# Mutations in an antibody Fv modelled against NADH dehydrogenase [ubiquinone] 1 beta subcomplex subunit 7

The target, NADH dehydrogenase [ubiquinone] 1 beta subcomplex subunit 7: MAHHGEKPEQSLEDMEAELSQPREMLISEEEMDAERLPIGYRDYCAHLLVPLNRCRQECFYLPWKCTHERHVYEGCQYEEYKRRKKWMLIEKEKLKRAQEKQA

The starting binder, whose residues are marked HC (heavy chain) or LC (light chain) and numbered sequentially along each: VH: EVQLVESGGGLVQPGGSLRLSCAASGYTIRDYAINWVRQAPGKGLEWVGRIVPKYEYIQYSGKFKGRFTISADTSKNTAYLQMNSLRAEDTAVYYCARGPMYRPRLIDVWGQGTLVTVSS VL: DIQMTQSPSSLSASVGDRVTITCRSSQSLLSKKGENYLEWYQQKPGKAPKLLIYKASNLQSGVPSRFSGSGSGTDFTLTISSLQPEDFATYYCFQTLITPWTFGQGTKVEIK

Folding the sequences together gives this model.
Amino acid sequence: MAHHGEKPEQSLEDMEAELSQPREMLISEEEMDAERLPIGYRDYCAHLLVPLNRCRQECFYLPWKCTHERHVYEGCQYEEYKRRKKWMLIEKEKLKRAQEKQA
Amino acid sequence: EVQLVESGGGLVQPGGSLRLSCAASGYTIRDYAINWVRQAPGKGLEWVGRIVPKYEYIQYSGKFKGRFTISADTSKNTAYLQMNSLRAEDTAVYYCARGPMYRPRLIDVWGQGTLVTVSS
Amino acid sequence: DIQMTQSPSSLSASVGDRVTITCRSSQSLLSKKGENYLEWYQQKPGKAPKLLIYKASNLQSGVPSRFSGSGSGTDFTLTISSLQPEDFATYYCFQTLITPWTFGQGTKVEIK
Repeated sequence: MAHHGEKPEQSLEDMEAELSQPREMLISEEEMDAERLPIGYRDYCAHLLVPLNRCRQECFYLPWKCTHERHVYEGCQYEEYKRRKKWMLIEKEKLKRAQEKQA
Repeated sequence: EVQLVESGGGLVQPGGSLRLSCAASGYTIRDYAINWVRQAPGKGLEWVGRIVPKYEYIQYSGKFKGRFTISADTSKNTAYLQMNSLRAEDTAVYYCARGPMYRPRLIDVWGQGTLVTVSS
Repeated sequence: DIQMTQSPSSLSASVGDRVTITCRSSQSLLSKKGENYLEWYQQKPGKAPKLLIYKASNLQSGVPSRFSGSGSGTDFTLTISSLQPEDFATYYCFQTLITPWTFGQGTKVEIK
């Protein structure tokens, strides 16, 4: 059921401006070094990986433990996936507009 | 006019629990970190931990792990410090203090503190 | 954990004196970006601390220019160029490079 009063869609320009805003990581390089995070995990969700790793170590890596920490980390990763998806849609739309202008 | 006001301090017996509140005014706690810092009578300052409410990011000093829990309620513009299994050495003035989420992670606004006394 | 050691623990001085307080960390506080995450705080009896200096040498807004900070890596100095009556207080260094964040033990500045 559609929600009345919701803005149905951002313009391409508004979406790109939002996504282009500078971002800083909440966890610093020194903090990631101290936690010994592998370089492949040093992304915008790294601050949530630290408490997850500590919980797993304290709970002896039991698979039914640390559900909250895992959910929060996976939620962050899903938001990053959605962000990459929006960039892909922007690039597709720019290509489409460039082709239409040549016509 | 940015202000932080701690409350909830008092006398408690060893092994007891206490929840401190940090009510913020003049700004929105979602946009900053809130630190808890304590000071035993006649002693120096000690960092307890920090919350960034916007991202639910919490850091603790390991000295208090398992006994103290930091939380925040952005709808009430208030942060909390839950203290359990209190000991005599936890007797201190507890400050809440605001700082940026990102570096430099300084502490620019302090509350006036609330005294917690743990004594039989 | 990074340990912070201040020197001296206390000192007596007169109005107008130059006062120097040192802080030594057990590990370098210099980040890979070339910034030292070391702060100085002032605390008067019965009051909350007040930020004076951040990133070792940057003066916080509203702090008198007689306060200055210097140093890098493991050795840092707070200098009060001409001590004023309102400067009699306890001073703390504080590191925010890595958790747990840690204060020095404090330096009490008393009137002579």

All structures and mutational effects described here are computed predictions, not measurements.

## The HC side of Leu26 and His47

The first design changes HC tyrosine 55 to leucine, and should bind the target far less tightly than the starting binder, which remains the template. Tyr55 packs against the target's Leu26. With leucine, no reliable pose emerges, suggesting that hydrophobicity cannot substitute for a flat ring here.

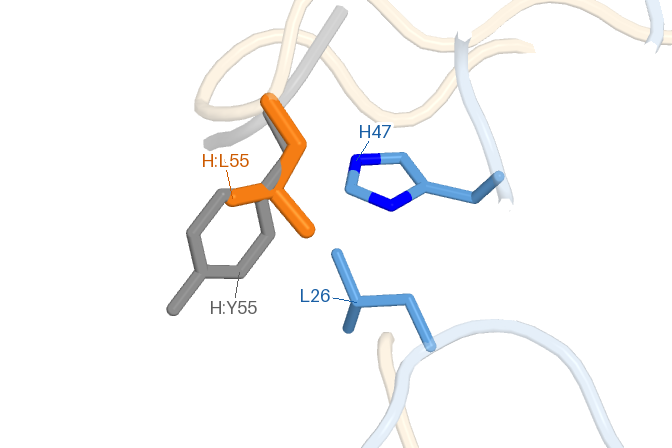
HC tyrosine 55 (gray) to leucine (orange), with the target's Leu26 and His47 (blue). Each close-up shows one of several predicted models, with close polar atoms joined by dashes; the text goes by what most predictions agree on, which may be fewer bonds.

With HC tyrosine 57 changed to tryptophan, the binder is predicted to hold the target more firmly. Both rings lie against Leu26 and His47, but tryptophan, with its indole NH, adds a hydrogen bond to the His47 backbone, a likely source of the gain. This design becomes the template.

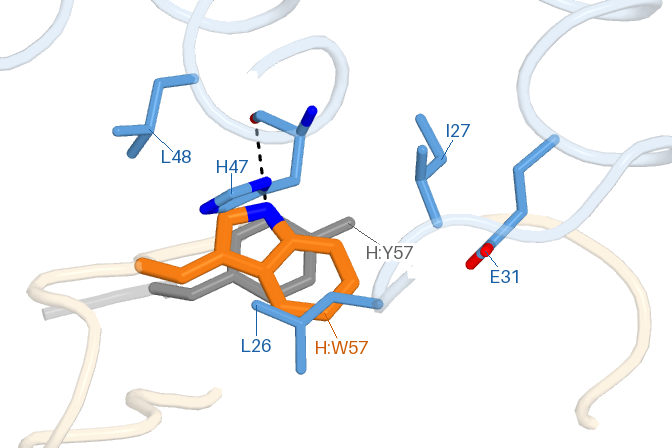
HC tyrosine 57 to tryptophan, near Leu26 and His47.

Changing HC tryptophan 57 back to tyrosine, together with LC lysine 33 to serine, makes the modelled binder stick less tightly. The bond to His47 disappears, as does a faint LC Lys33 contact with Glu24. The reversal alone could account for the decline.

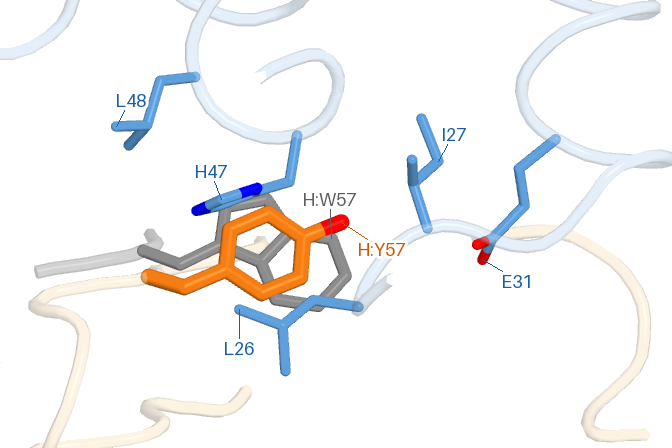
HC tryptophan 57 to tyrosine, beside Leu26 and His47.

## Around Glu30 and Glu31

For this binder, LC isoleucine 98 to asparagine is expected to hinder binding. Isoleucine rests on Glu30, Glu31 and Ala34, which asparagine only grazes. Even glutamates have nonpolar stems, and a polar amide probably covers these poorly.

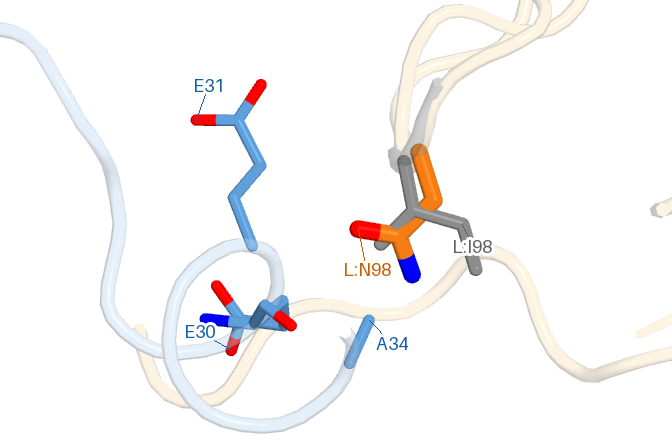
LC isoleucine 98 to asparagine, with Glu30, Glu31 and Ala34.

The LC isoleucine 98 to valine variant should bind about as well as the template. Valine reaches the same residues, so a smaller branched hydrocarbon seems sufficient. The template keeps isoleucine.

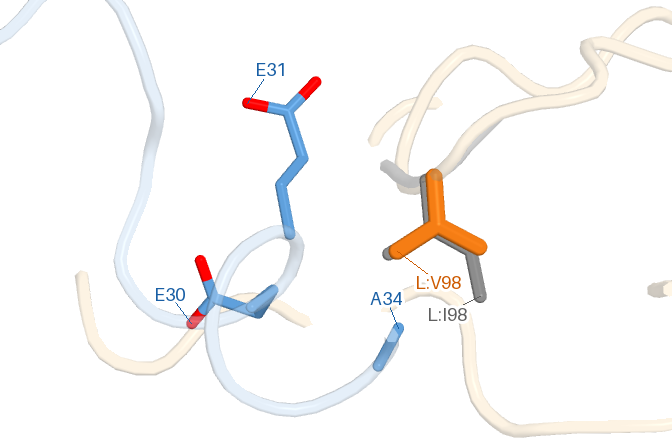
LC isoleucine 98 to valine, facing Glu30, Glu31 and Ala34.

With HC arginine 105 changed to phenylalanine, the predicted hold is about as firm, and the template is unchanged. Arginine's salt bridge to Glu31 and hydrogen bond to the Leu26 backbone give way to glancing contacts, and HC Arg103 leaves Ser28. A new hydrogen bond from LC Thr99 to Arg54 may partly compensate.

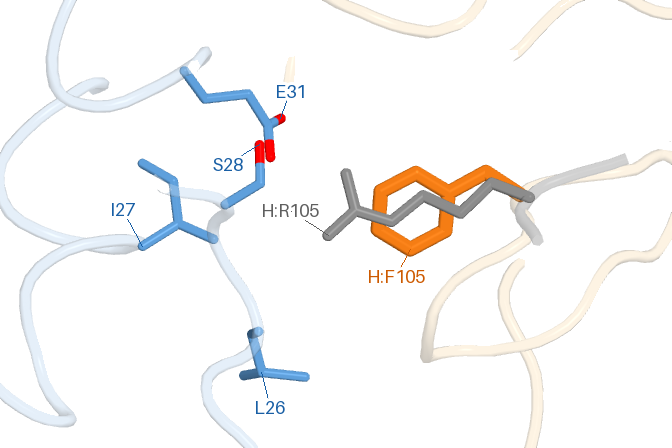
HC arginine 105 to phenylalanine, near Leu26, Ser28 and Glu31.

Combining HC tryptophan 57 to arginine with HC arginine 105 to isoleucine makes the binder stick far less tightly in the model. No dependable pose remains. Since position 105 tolerates phenylalanine, suspicion falls on replacing the ring at 57 with a flexible, charged chain, though neither mutation is tested alone.

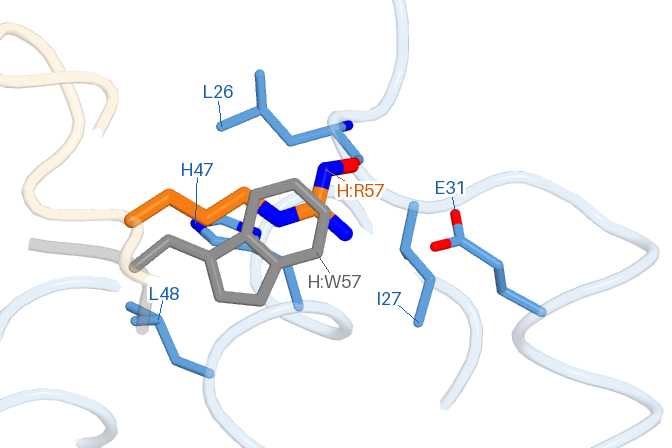
HC tryptophan 57 to arginine, with Leu26 and His47.

Together, LC lysine 33 to arginine and LC leucine 97 to isoleucine are predicted to be roughly binding-neutral. Arginine turns a faint Glu24 contact into a salt bridge, and isoleucine covers Glu30 as leucine does. HC Arg103 loses its hydrogen bond to Ser28, perhaps offsetting the bridge. Neither mutation is retained.

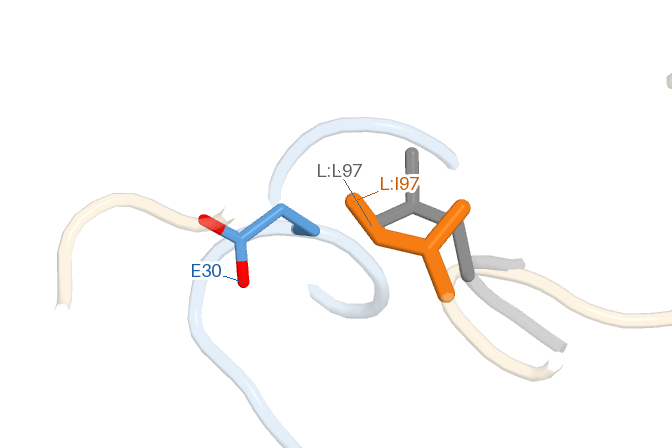
LC leucine 97 to isoleucine, beside Glu30.

A design with LC lysine 32 to glutamate and LC isoleucine 98 to valine should bind less tightly than the template. Lys32 packs on Glu29 and pairs with Asp33, whereas glutamate brings negative charge close to both and to Glu30. Valine alone is tolerated, so repulsion is the likely cause.

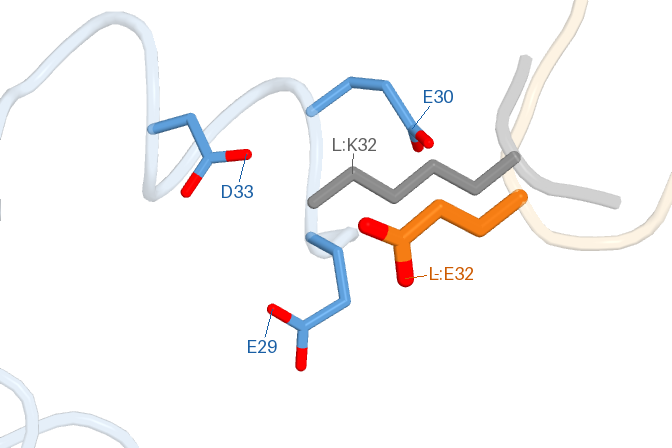
LC lysine 32 to glutamate, with Glu29, Glu30 and Asp33.

## The HC loop at Leu26 and its LC neighbours

With HC tryptophan 57 changed to glutamine, the computed hold is far weaker, and no credible pose is found. Glutamine can donate a hydrogen bond but lacks a broad face for Leu26 and His47, which suggests that the ring is the basic requirement.

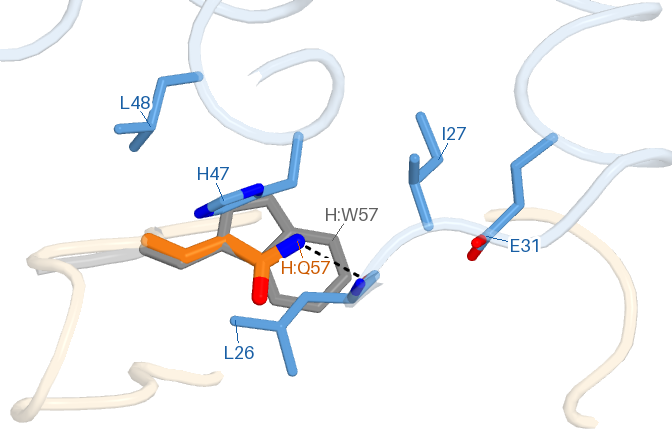
HC tryptophan 57 to glutamine, near Leu26 and His47.

Pairing LC serine 31 to threonine with LC isoleucine 98 to valine should leave the binder sticking much as before. Threonine packs against Glu30, which serine only brushes, while valine keeps Glu31 and Ala34 but gives up Glu30. Coverage seems merely redistributed, and the template stands.

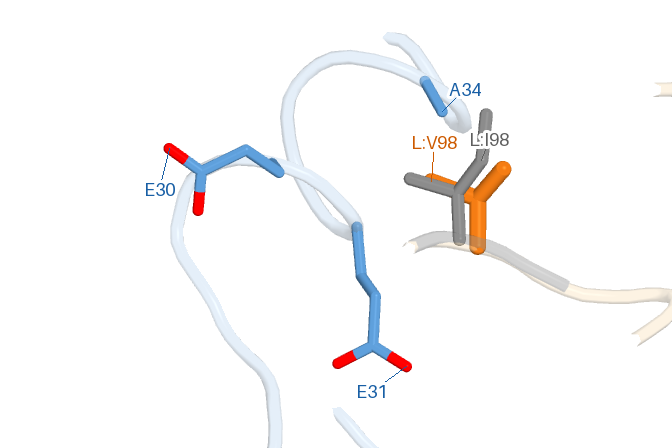
LC isoleucine 98 to valine, alongside Glu30, Glu31 and Ala34.

HC tyrosine 55 to phenylalanine is essentially binding-neutral in the prediction, and tyrosine stays. Packing on Leu26 survives. Set beside the leucine result, this implies that the ring matters and the hydroxyl is dispensable.

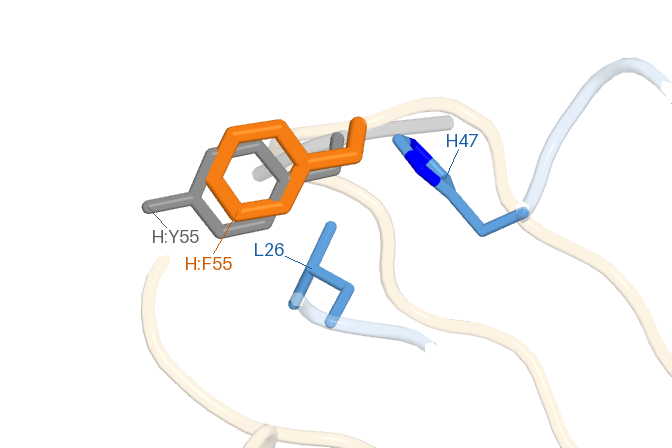
HC tyrosine 55 to phenylalanine, with Leu26 and His47.

The variant with HC isoleucine 58 to phenylalanine and LC serine 31 to histidine should bind far less tightly than the template. Phenylalanine skims Pro51, as isoleucine does, and also His68, while histidine packs on Glu30. HC Arg103 trades Ser28 for a salt bridge to Glu24. These modest changes do not explain so large a loss.

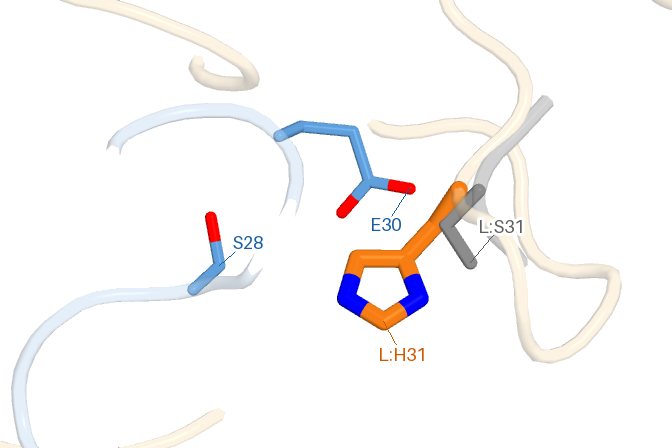
LC serine 31 to histidine, near Ser28 and Glu30.

## The stretch from Arg23 to Glu31

With HC methionine 101 to isoleucine and HC tyrosine 102 to tryptophan, the binder is expected to hold the target more firmly. Isoleucine reaches Leu26, where methionine has no lasting contact. Tryptophan exchanges tyrosine's packing on Glu24 and Leu26 for packing on Arg23 and a backbone-to-backbone hydrogen bond with Glu24. The pose shifts, bringing HC Val52 onto Leu26 and HC Tyr55 onto His47 and Leu48. Fuller nonpolar packing may explain the gain, and both mutations enter the template.

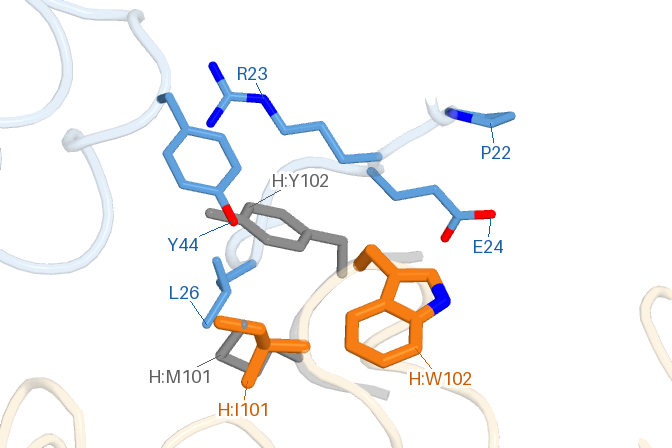
HC methionine 101 to isoleucine and tyrosine 102 to tryptophan, with the old binder laid onto the new pose near Arg23, Glu24 and Leu26.

Changing HC tryptophan 57 to tyrosine and HC tryptophan 102 to asparagine should make the binder stick less tightly. Position 57 loses Pro51 and the bond to His47. Asparagine keeps the backbone bond with Glu24 but leaves Arg23, and HC Tyr55 and Ile101 come off Leu26. Either reduction in size could be responsible.

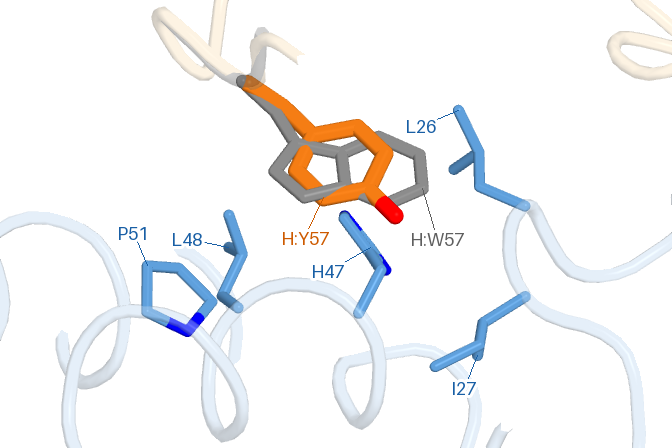
HC tryptophan 57 to tyrosine, with Leu26, His47, Leu48 and Pro51.

Jointly, HC tyrosine 55 to histidine and LC threonine 99 to asparagine are predicted to hinder binding. Histidine hydrogen-bonds to His47 but loses Leu26 and Cys76, and asparagine retains only the backbone part of threonine's bonding to Glu31. HC Ile101 also leaves Leu26, so poorer coverage of that leucine may contribute.

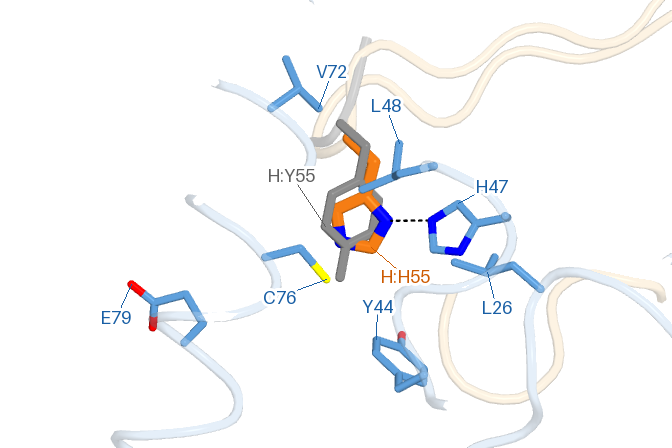
HC tyrosine 55 to histidine, among Leu26, His47, Leu48 and Cys76.

The design with HC valine 52 to isoleucine and LC leucine 97 to arginine should bind less tightly than the template. Position 52 still meets Leu26, although HC Ile101 no longer does. Arginine keeps the backbone bond to Ser28 but gives up leucine's packing on Glu30 without forming a salt bridge. Positive charge near an acid is apparently no guarantee of pairing.

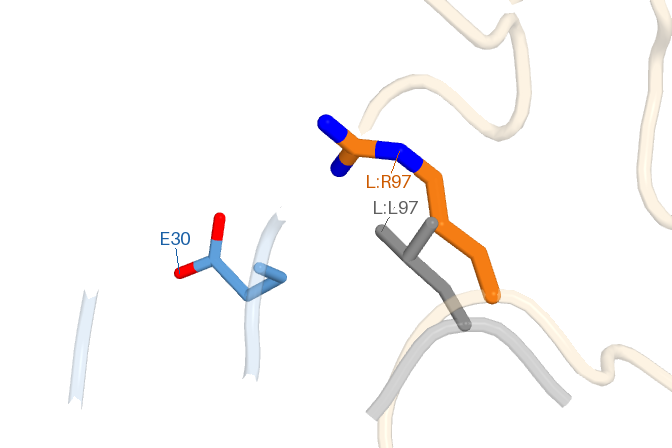
LC leucine 97 to arginine, beside Glu30.

With HC proline 100 to threonine and LC threonine 99 to asparagine, the modelled binder holds the target more firmly, and both mutations are kept. Neither residue at HC 100 contacts the target steadily, and LC Asn99 drops the bonds to Glu31 and just grazes Arg54. The pose shifts again: HC Trp102 settles on Glu24 and Leu26 and HC Arg103 regains Ser28, while HC Val52 leaves Leu26 and HC Tyr55 leaves His47 and Leu48. The benefit seems indirect, perhaps through altered loop shape, and cannot be assigned to either mutation.

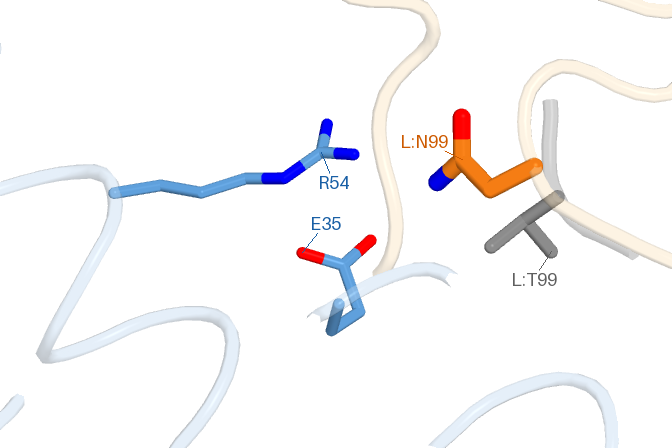
LC threonine 99 to asparagine, with the old binder laid onto the new pose near Glu35 and Arg54.

## The interface as a whole

This last design is the best overall, with a confidently modelled interface and far stronger predicted binding than the starting binder. It carries HC Trp57, Thr100, Ile101 and Trp102, and LC Asn99.

Its sequence: VH: EVQLVESGGGLVQPGGSLRLSCAASGYTIRDYAINWVRQAPGKGLEWVGRIVPKYEWIQYSGKFKGRFTISADTSKNTAYLQMNSLRAEDTAVYYCARGTIWRPRLIDVWGQGTLVTVSS VL: DIQMTQSPSSLSASVGDRVTITCRSSQSLLSKKGENYLEWYQQKPGKAPKLLIYKASNLQSGVPSRFSGSGSGTDFTLTISSLQPEDFATYYCFQTLINPWTFGQGTKVEIK

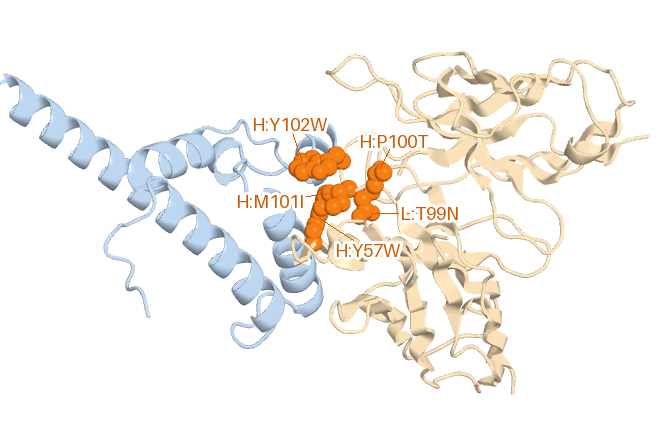
The final complex, with the target pale blue, the binder pale orange and the side chains that differ from the start as orange spheres.

The predictions favor aromatic rings around the target's Leu26: tyrosine or phenylalanine at HC 55, and tryptophan at HC 57, where it also bonds to the His47 backbone. HC Trp102 adds to this cluster, though it is favored only as a pair with HC Ile101.

Along the acidic stretch from Glu29 to Asp33, they favor a positive charge at LC 32 and branched nonpolar side chains at LC 97 and 98. HC Arg103 and Arg105 pair with Glu31, and LC Lys33 with Glu24, but HC 105 also accepts phenylalanine.

The predictions argue most strongly against removing the ring at HC 55 or 57, and against combining HC Phe58 with LC His31. They also disfavor an acid at LC 32 and a polar amide at LC 98.